# Nanobody design against a Victivallis C_GCAxxG_C_C protein

The target was a C_GCAxxG_C_C family protein from Victivallis, possibly a single domain of it.

Target sequence: MKQASDFFHAEDNLNCAQSVLKYFDAPAAQIAEFKAFGGGRAPEGLCGALYAAKALLGDDRKFAELCSEFAARTEGALTCKELKGEVKFPCPACVNLAATLVEKYKEK

Starting nanobody: EVQLVESGGGLVQAGGSLRLSCVASGIFINTWVLAWYRQPPGNERDWVATIIFPLEFYADSVKGRFTVSRDNAKNTLYLQMNSLEPEDTATYYCWDDLRKIWGQGTLVTVSS

A model of the two together, with the target as the first chain:
């Protein structure tokens, strides 16, 4: 079935942040806005997929838990620089992991 | 073996400040998911703050008063507590989420 990473650089040429939003059917205006947050351009250099997850959860406690679980699977890395560099955790994997965790923590 | 050792707790008057330290020992000091929790007397252990570089997260009850930080060179996590209130009285624990380890705790008592 369709994964969040299926939207990444596909027919709409979405970045990692947009791909997560698209997977959850976010409003088109929000998806367009998040073009600015791919490629390490999110605040603090944060992974764009995580930044989209933040917007989707809207709850700081849930987002903190999501980031903790994300970090557990990326050896503590949350920024694009860390993920692509030392950890070598590719963008499609970040998108899929973030989407999975959003699904988990939205139901909480 | 990885261990977390808290220090810096004590008695402080309301409105005062205190800085807690959590020193890690063991073979890993690189990337950490680190948090502070606190357990008021006779109550459950409550989340206080988490630091996952470059992000910091705070419970609503401590936002604006507490600051979490770390010094990687010293393998140390800090919790700076300002504008302390009697309700902040608790044993404060350091938590490593990657290894699922608690520290021993350090008692903070805030008097009115």
């Amino acid at each position: 079935m369709k994964q969040a990473s299926d939207f990444f650089h596909a027919e709409d040429n979405l970045n990692c942040a947009q791909s997560v939003l698209k997977y959850f059917d976010a409003p088109a205006a929000q998806i367009a806005e998040f073009k600015a947050f791919g490629g390490g351009r999110a605040p603090e250099g944060l992974c764009g997929a995580l930044y989209a997850a933040k917007a989707l959860l809207g709850d700081d406690r849930k987002f903190a838990e999501l980031c903790s679980e994300f970090a557990a699977r990326t050896e503590g890395a949350l920024t694009c620089k860390e993920l692509k560099g030392e950890v070598k955790f590719p963008c499609p994997a970040c998108v899929n992991l973030a989407a999975t965790l959003v699904e988990k923590y939205k139901e909480k | 073996e990885v261990q977390l050792v808290e220090s810096g707790g004590g008695l402080v008057q309301a409105g005062g400040s205190l800085r807690l330290s959590c020193v890690a020992s063991g073979i890993f000091i690189n990337t950490w998911v680190l948090a502070w929790y606190r357990q008021p007397p006779g109550n459950e252990r409550d989340w206080v703050a988490t630091i996952i570089f470059p992000l910091e997260f705070y419970a609503d009850s401590v936002k604006g008063r507490f600051t979490v930080s770390r010094d990687n060179a010293k393998n140390t996590l800090y919790l700076q507590m300002n504008s302390l209130e009697p309700e902040d009285t608790a044993t404060y624990y350091c938590w490593d989420d990657l290894r699922k380890i608690w520290g021993q705790g350090t008692l903070v008592t805030v008097s009115s």

The site combined a helical surface around the target's Asp60, Phe63, Cys67 and Ser68 with nearby loops carrying Glu44, Leu46 and Glu75 through Thr79. Nothing was measured experimentally; all structures and binding effects were computational predictions.

Numbering is sequential along each chain. Below, replaced residues belong to the binder and the residues they touch to the target. Each variant was built from the running best and compared with it.

## Variant 1

Threonine 50 went to glutamine, phenylalanine 57 to tyrosine and leucine 98 to isoleucine. Thr50 had no steady partner, Phe57 lay against Phe63, Ala64 and Cys67, and Leu98 touched Ala72. The modelled interface deteriorated. No reliable binding arrangement emerged, and no single replacement could be blamed.

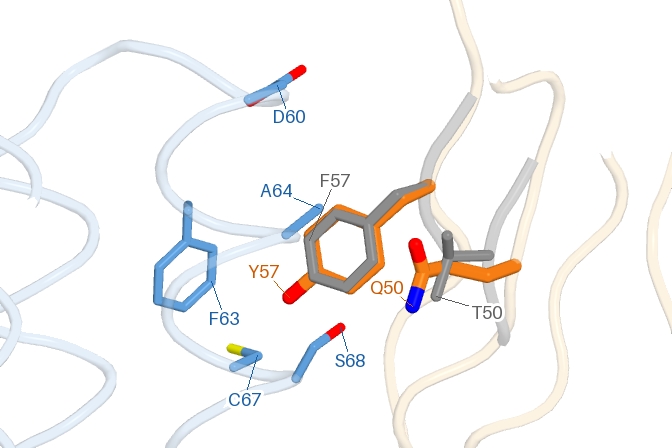
Phenylalanine 57 to tyrosine and threonine 50 to glutamine, overlaid on the earlier pose near Phe63, Ala64 and Cys67, with old side chains gray, new ones orange and target residues blue. These views use one predicted model apiece and draw its polar contacts as dashes; the discussion ignores those that don't recur across predictions.

## Variant 2

Tryptophan 32, in CDR1 and without a stable partner, became asparagine. The modelled interface was essentially unchanged, so the starting design stayed. Asn32 only grazed Gly76, suggesting that neither side chain contributed much in this pose.

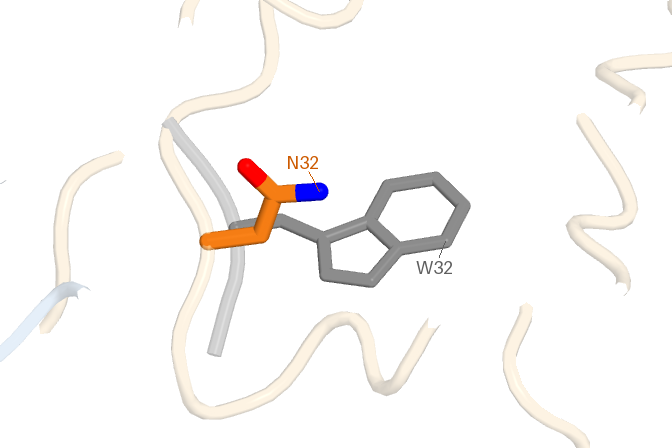
Tryptophan 32 to asparagine, with no target residue near enough to draw.

## Variant 3

This variant combined threonine 50 to serine, isoleucine 52 to phenylalanine and aspartate 97 to serine. Thr50 lacked a steady contact, Ile52 rested against Cys67, Ser68 and Leu78, and Asp97 brushed Ser68. The set was predicted to destabilize the complex. The binder's placement became uncertain; crowding by Phe52 was one possible, untested cause.

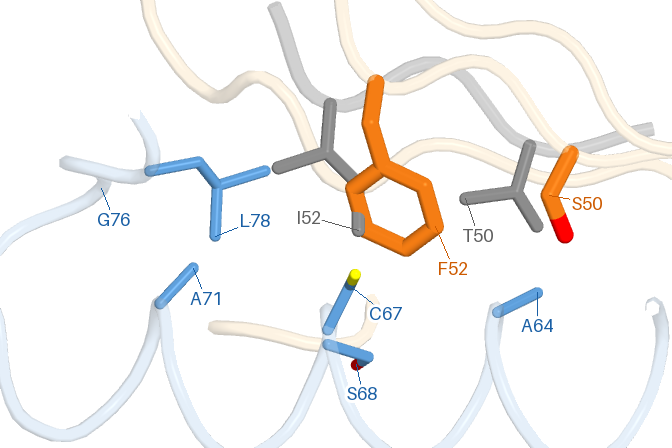
Isoleucine 52 to phenylalanine and threonine 50 to serine near Cys67, Ser68 and Leu78.

## Variant 4

Leucine 55, a CDR2 residue touching Leu46, Phe63 and Leu78, was replaced by isoleucine. The modelled interface improved, making this the running best.

Ile55 kept Leu46 and Leu78 but traded Phe63 for Glu44. As the pose shifted, the binder's Trp47 reached Ala64 and its Ile52 reached Ala71, while its Pro54 left Glu44 and its Leu98 left Ala72. Branching nearer the backbone may have seated the loop better, despite bringing the two chains' Asp60 residues close.

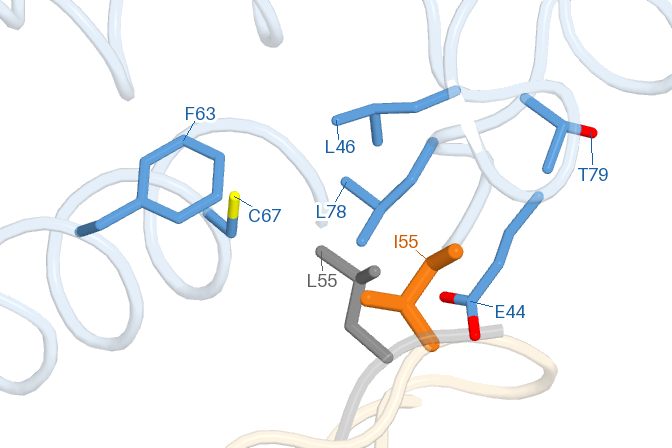
Leucine 55 to isoleucine among Glu44, Leu46, Phe63 and Leu78.

## Variant 5

Valine 33 became phenylalanine, threonine 50 alanine and tyrosine 58 serine. Val33 had rested on Ser68, while Thr50 skimmed Ser68 and Tyr58 skimmed Asp60. The modelled interface deteriorated sharply, leaving no trustworthy pose. A ring at 33 might have crowded the helix, but the replacements were not separated.

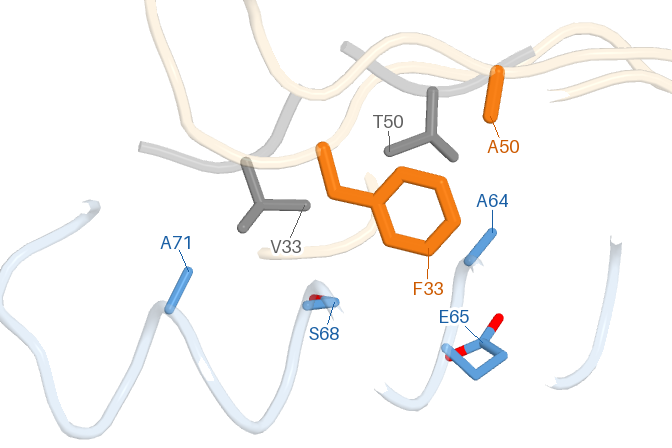
Valine 33 to phenylalanine and threonine 50 to alanine beside Ala64, Ser68 and Ala71.

## Variant 6

Phenylalanine 53, by now only lightly touching Gly76 and Glu82, was changed to isoleucine. This was predicted to stabilize the complex and joined Ile55 in the running best. Ile53 made the same faint contacts, so these did not explain the gain.

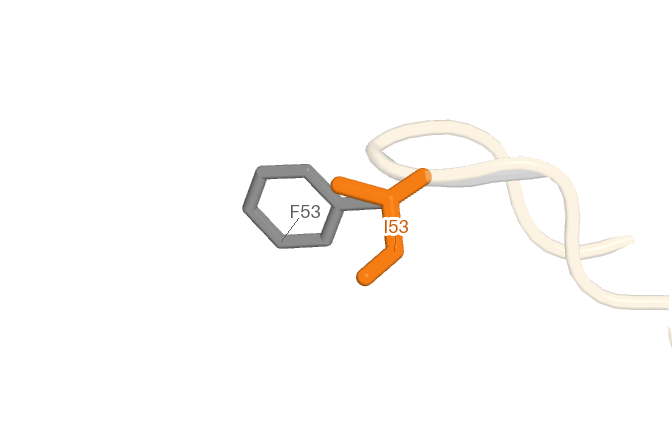
Phenylalanine 53 to isoleucine, with no target residue within drawing range.

## Variant 7

Tryptophan 32 went to asparagine, isoleucine 55 to leucine and glutamate 56 to threonine. Trp32 now lay against Glu75 and Gly76, Ile55 touched Glu44, Leu46 and Leu78, and Glu56 had no regular partner. A large destabilization of the complex was predicted.

Asn32 hydrogen-bonded to the Gly76 backbone but lost Glu75, Leu55 lost Glu44, and Thr56 stayed unengaged. The pose moved: the binder's Pro54 regained Glu44, but its Trp47, Ile52 and Phe57 lost Asp60, Ala71 and Leu78, respectively. Lost packing probably outweighed the new bond.

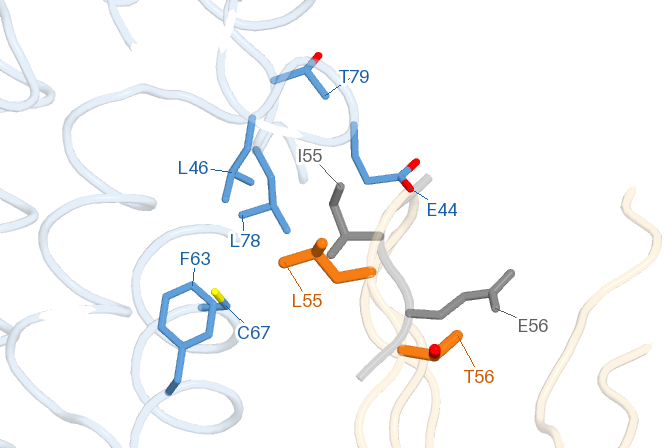
Isoleucine 55 to leucine and glutamate 56 to threonine near Glu44, Leu46 and Leu78.

## Variant 8

Proline 54, which sat against Thr79, became asparagine. The modelled interface deteriorated severely. No dependable pose was found, perhaps because this version of CDR2 relied on proline's rigidity.

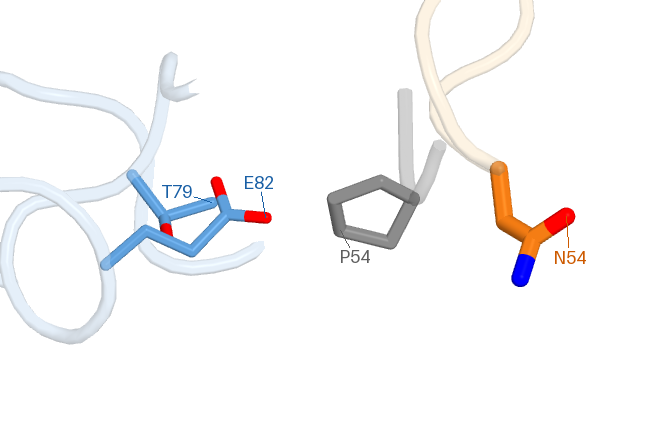
Proline 54 to asparagine, overlaid on the earlier pose by Thr79 and Glu82.

## Variant 9

Valine 33, in contact with Ser68, was enlarged to isoleucine. The replacement was predicted to destabilize the complex. Ile33 kept Ser68 and added Ala71 and Ala72, yet more contact did not help, possibly because the extra bulk fitted poorly against the helix.

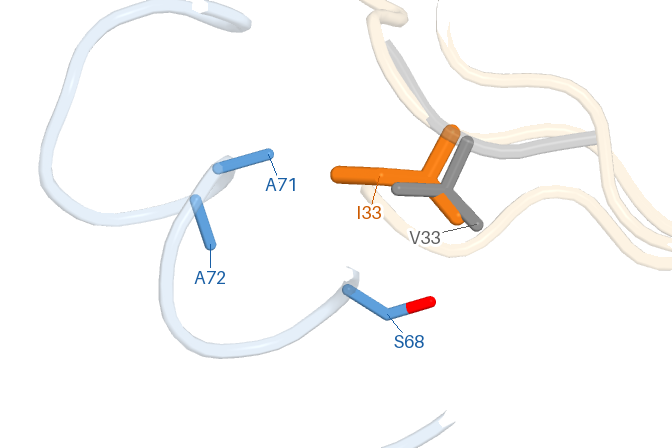
Valine 33 to isoleucine facing Ser68, Ala71 and Ala72.

## Variant 10

Tryptophan 32 to asparagine was tried alone again, now with the ring lying against Glu75 and Gly76. The modelled interface deteriorated greatly. Asn32 held no lasting contact. Unlike in variant 2, the tryptophan apparently had useful packing to lose.

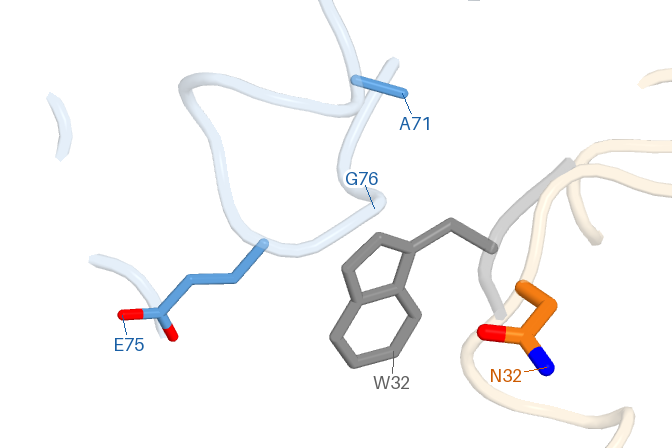
Tryptophan 32 to asparagine near Glu75 and Gly76.

## Variant 11

Glutamate 56, which had no consistent partner, became threonine. Predicted stability held about level, and the replacement was not kept. Thr56 was equally unengaged, suggesting that variant 7's loss came from its other replacements.

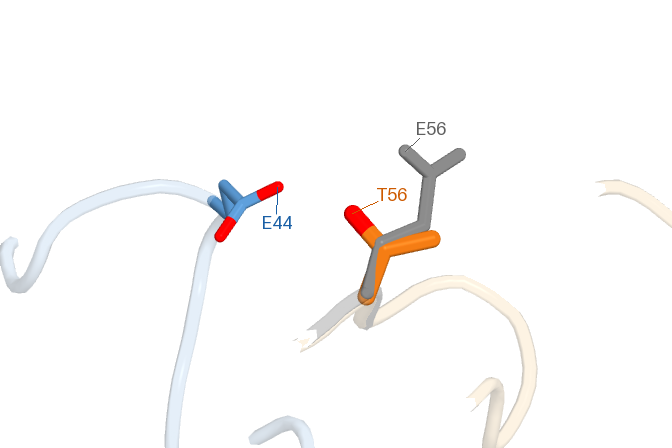
Glutamate 56 to threonine near Glu44.

## Variant 12

Isoleucine 52, nestled against Cys67, Ser68, Ala71 and Leu78, was shortened to valine. This was predicted to destabilize the complex strongly. The binder could not be placed reliably, suggesting that this largely nonpolar patch needed isoleucine's full reach.

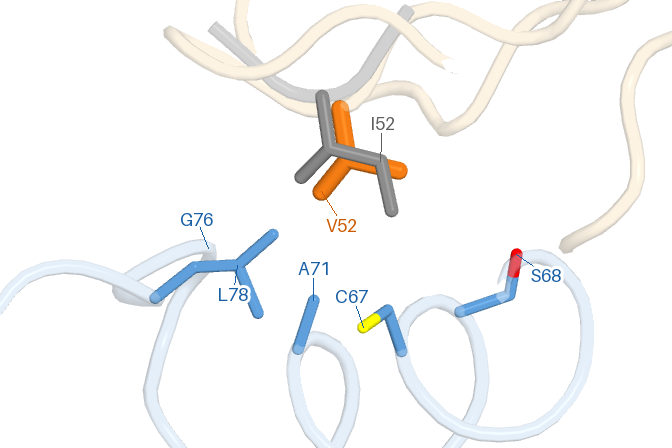
Isoleucine 52 to valine, overlaid on the earlier pose among Cys67, Ser68, Ala71 and Leu78.

## Variant 13

Isoleucine 29, a CDR1 residue with no steady target contact, became leucine. The modelled interface stayed much the same, as did the running best. Leu29 also found no partner, consistent with a position outside the interface.

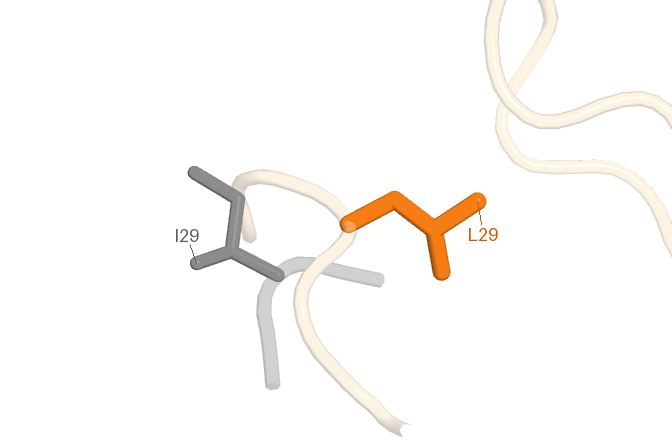
Isoleucine 29 to leucine, with no target residue close enough to show.

## Variant 14

Isoleucine 55, touching Glu44, Leu46 and Leu78, was replaced by asparagine. A steep deterioration of the modelled interface followed. No convincing pose remained, probably because a polar amide was a poor match for the target's leucines.

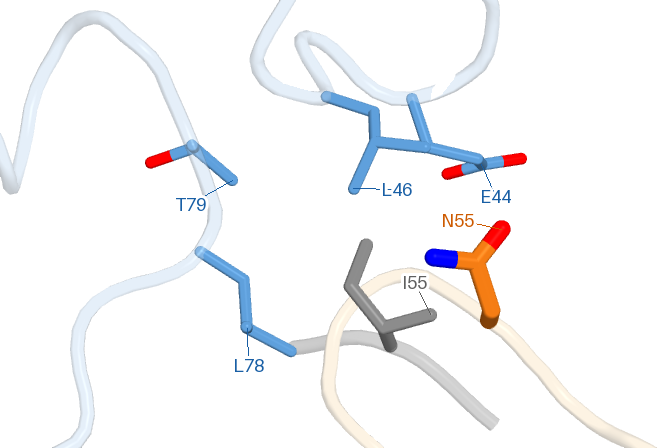
Isoleucine 55 to asparagine beside Glu44, Leu46 and Leu78.

## Variant 15

Tryptophan 32 to asparagine, proline 54 to asparagine and isoleucine 55 to leucine were combined. Trp32 had touched Glu75 and Gly76, Pro54 had touched Thr79, and Ile55 had touched Glu44, Leu46 and Leu78. The modelled interface improved greatly, and this became the running best.

In a shifted pose, Asn32 hydrogen-bonded to Glu82 and the Gly76 backbone and rested against Leu78. Asn54 hydrogen-bonded to Glu44, which Leu55 also touched. The binder's Thr50 gained Ala64, its Ile52 gained Phe63 and its Ile53 gained Glu44. Its Val33 and Ile52 left Ser68, and its Trp47 left Ala64.

Each asparagine alone had been strongly unfavorable in the same parent. The gain therefore seemed cooperative, with the new pose letting both amides donate hydrogen bonds to glutamates.

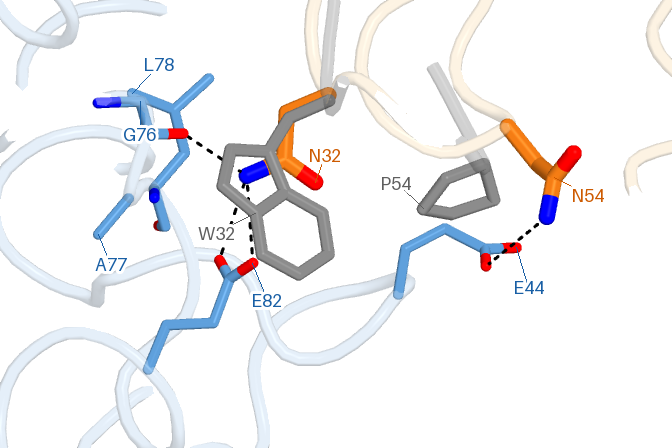
Tryptophan 32 to asparagine and proline 54 to asparagine near Glu44, Gly76 and Glu82, with the old binder overlaid on the new pose.

## Variant 16

Isoleucine 53, now set against Glu44, Leu46 and Thr79, became tyrosine. The prediction was a heavily destabilized complex, with no well-defined pose. A large ring probably fitted badly here, in line with the earlier preference for isoleucine over phenylalanine.

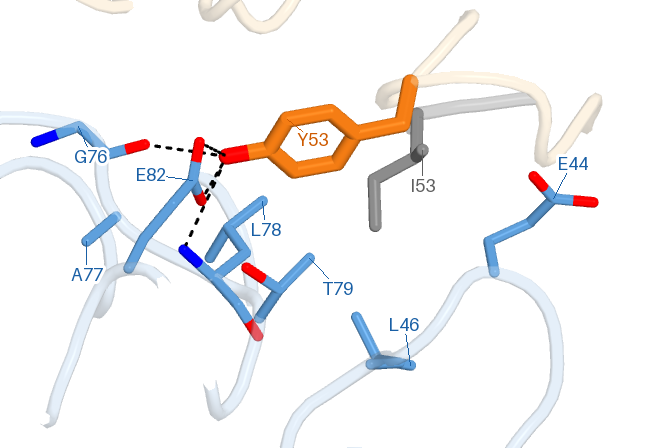
Isoleucine 53 to tyrosine near Glu44, Leu46 and Thr79.

## Variant 17

Isoleucine 53 went to glutamate, leucine 55 to aspartate and aspartate 97 to isoleucine. Ile53 had contacted Glu44, Leu46 and Thr79, Leu55 had touched Glu44, and Asp97 had hydrogen-bonded to Ser68. The modelled interface deteriorated drastically, and no credible pose survived. Repulsion from Glu44 and loss of the Ser68 bond were plausible causes, though neither was isolated.

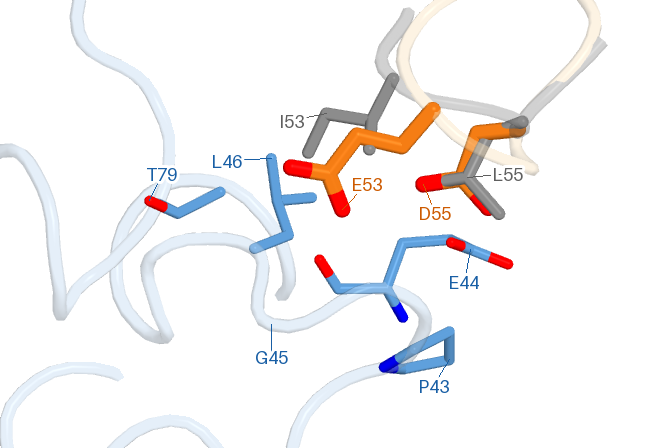
Isoleucine 53 to glutamate and leucine 55 to aspartate, overlaid on the earlier pose near Glu44, Leu46 and Thr79.

## The final design and what the target favors

Variant 15 was the overall best, with a confidently modelled interface that was much improved over the start. It carried Asn32, Ile53 and Asn54, with position 55 back at leucine.

Final sequence: EVQLVESGGGLVQAGGSLRLSCVASGIFINTNVLAWYRQPPGNERDWVATIIINLEFYADSVKGRFTVSRDNAKNTLYLQMNSLEPEDTATYYCWDDLRKIWGQGTLVTVSS

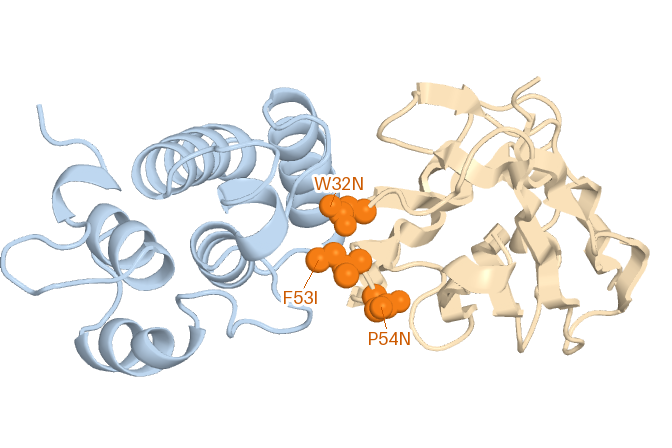
The final complex, with the target pale blue, the binder pale orange and side chains differing from the start as orange spheres.

The predictions favored aliphatic side chains in the binder's CDR2: isoleucine at 52 against the target's Phe63 and Cys67, isoleucine at 53 by its Leu46 and Thr79, and leucine or isoleucine at 55, depending on the pose. Asparagines at binder positions 32 and 54 suited the target's Glu82 and Glu44, but only when introduced together, alongside Leu55.

Retained binder residues completed the modelled interface, although none was varied alone. Aromatic Trp47 and Phe57 covered the area around the target's Asp60, which also formed a salt bridge with the binder's Lys63 and a hydrogen bond with its Tyr58 backbone. The binder's Asp97 hydrogen-bonded to the target's Ser68.

The predictions argued against shortening binder residue 52, enlarging 33, placing a ring at 53 or making 55 polar, and more tentatively against acidic side chains facing the target's Glu44.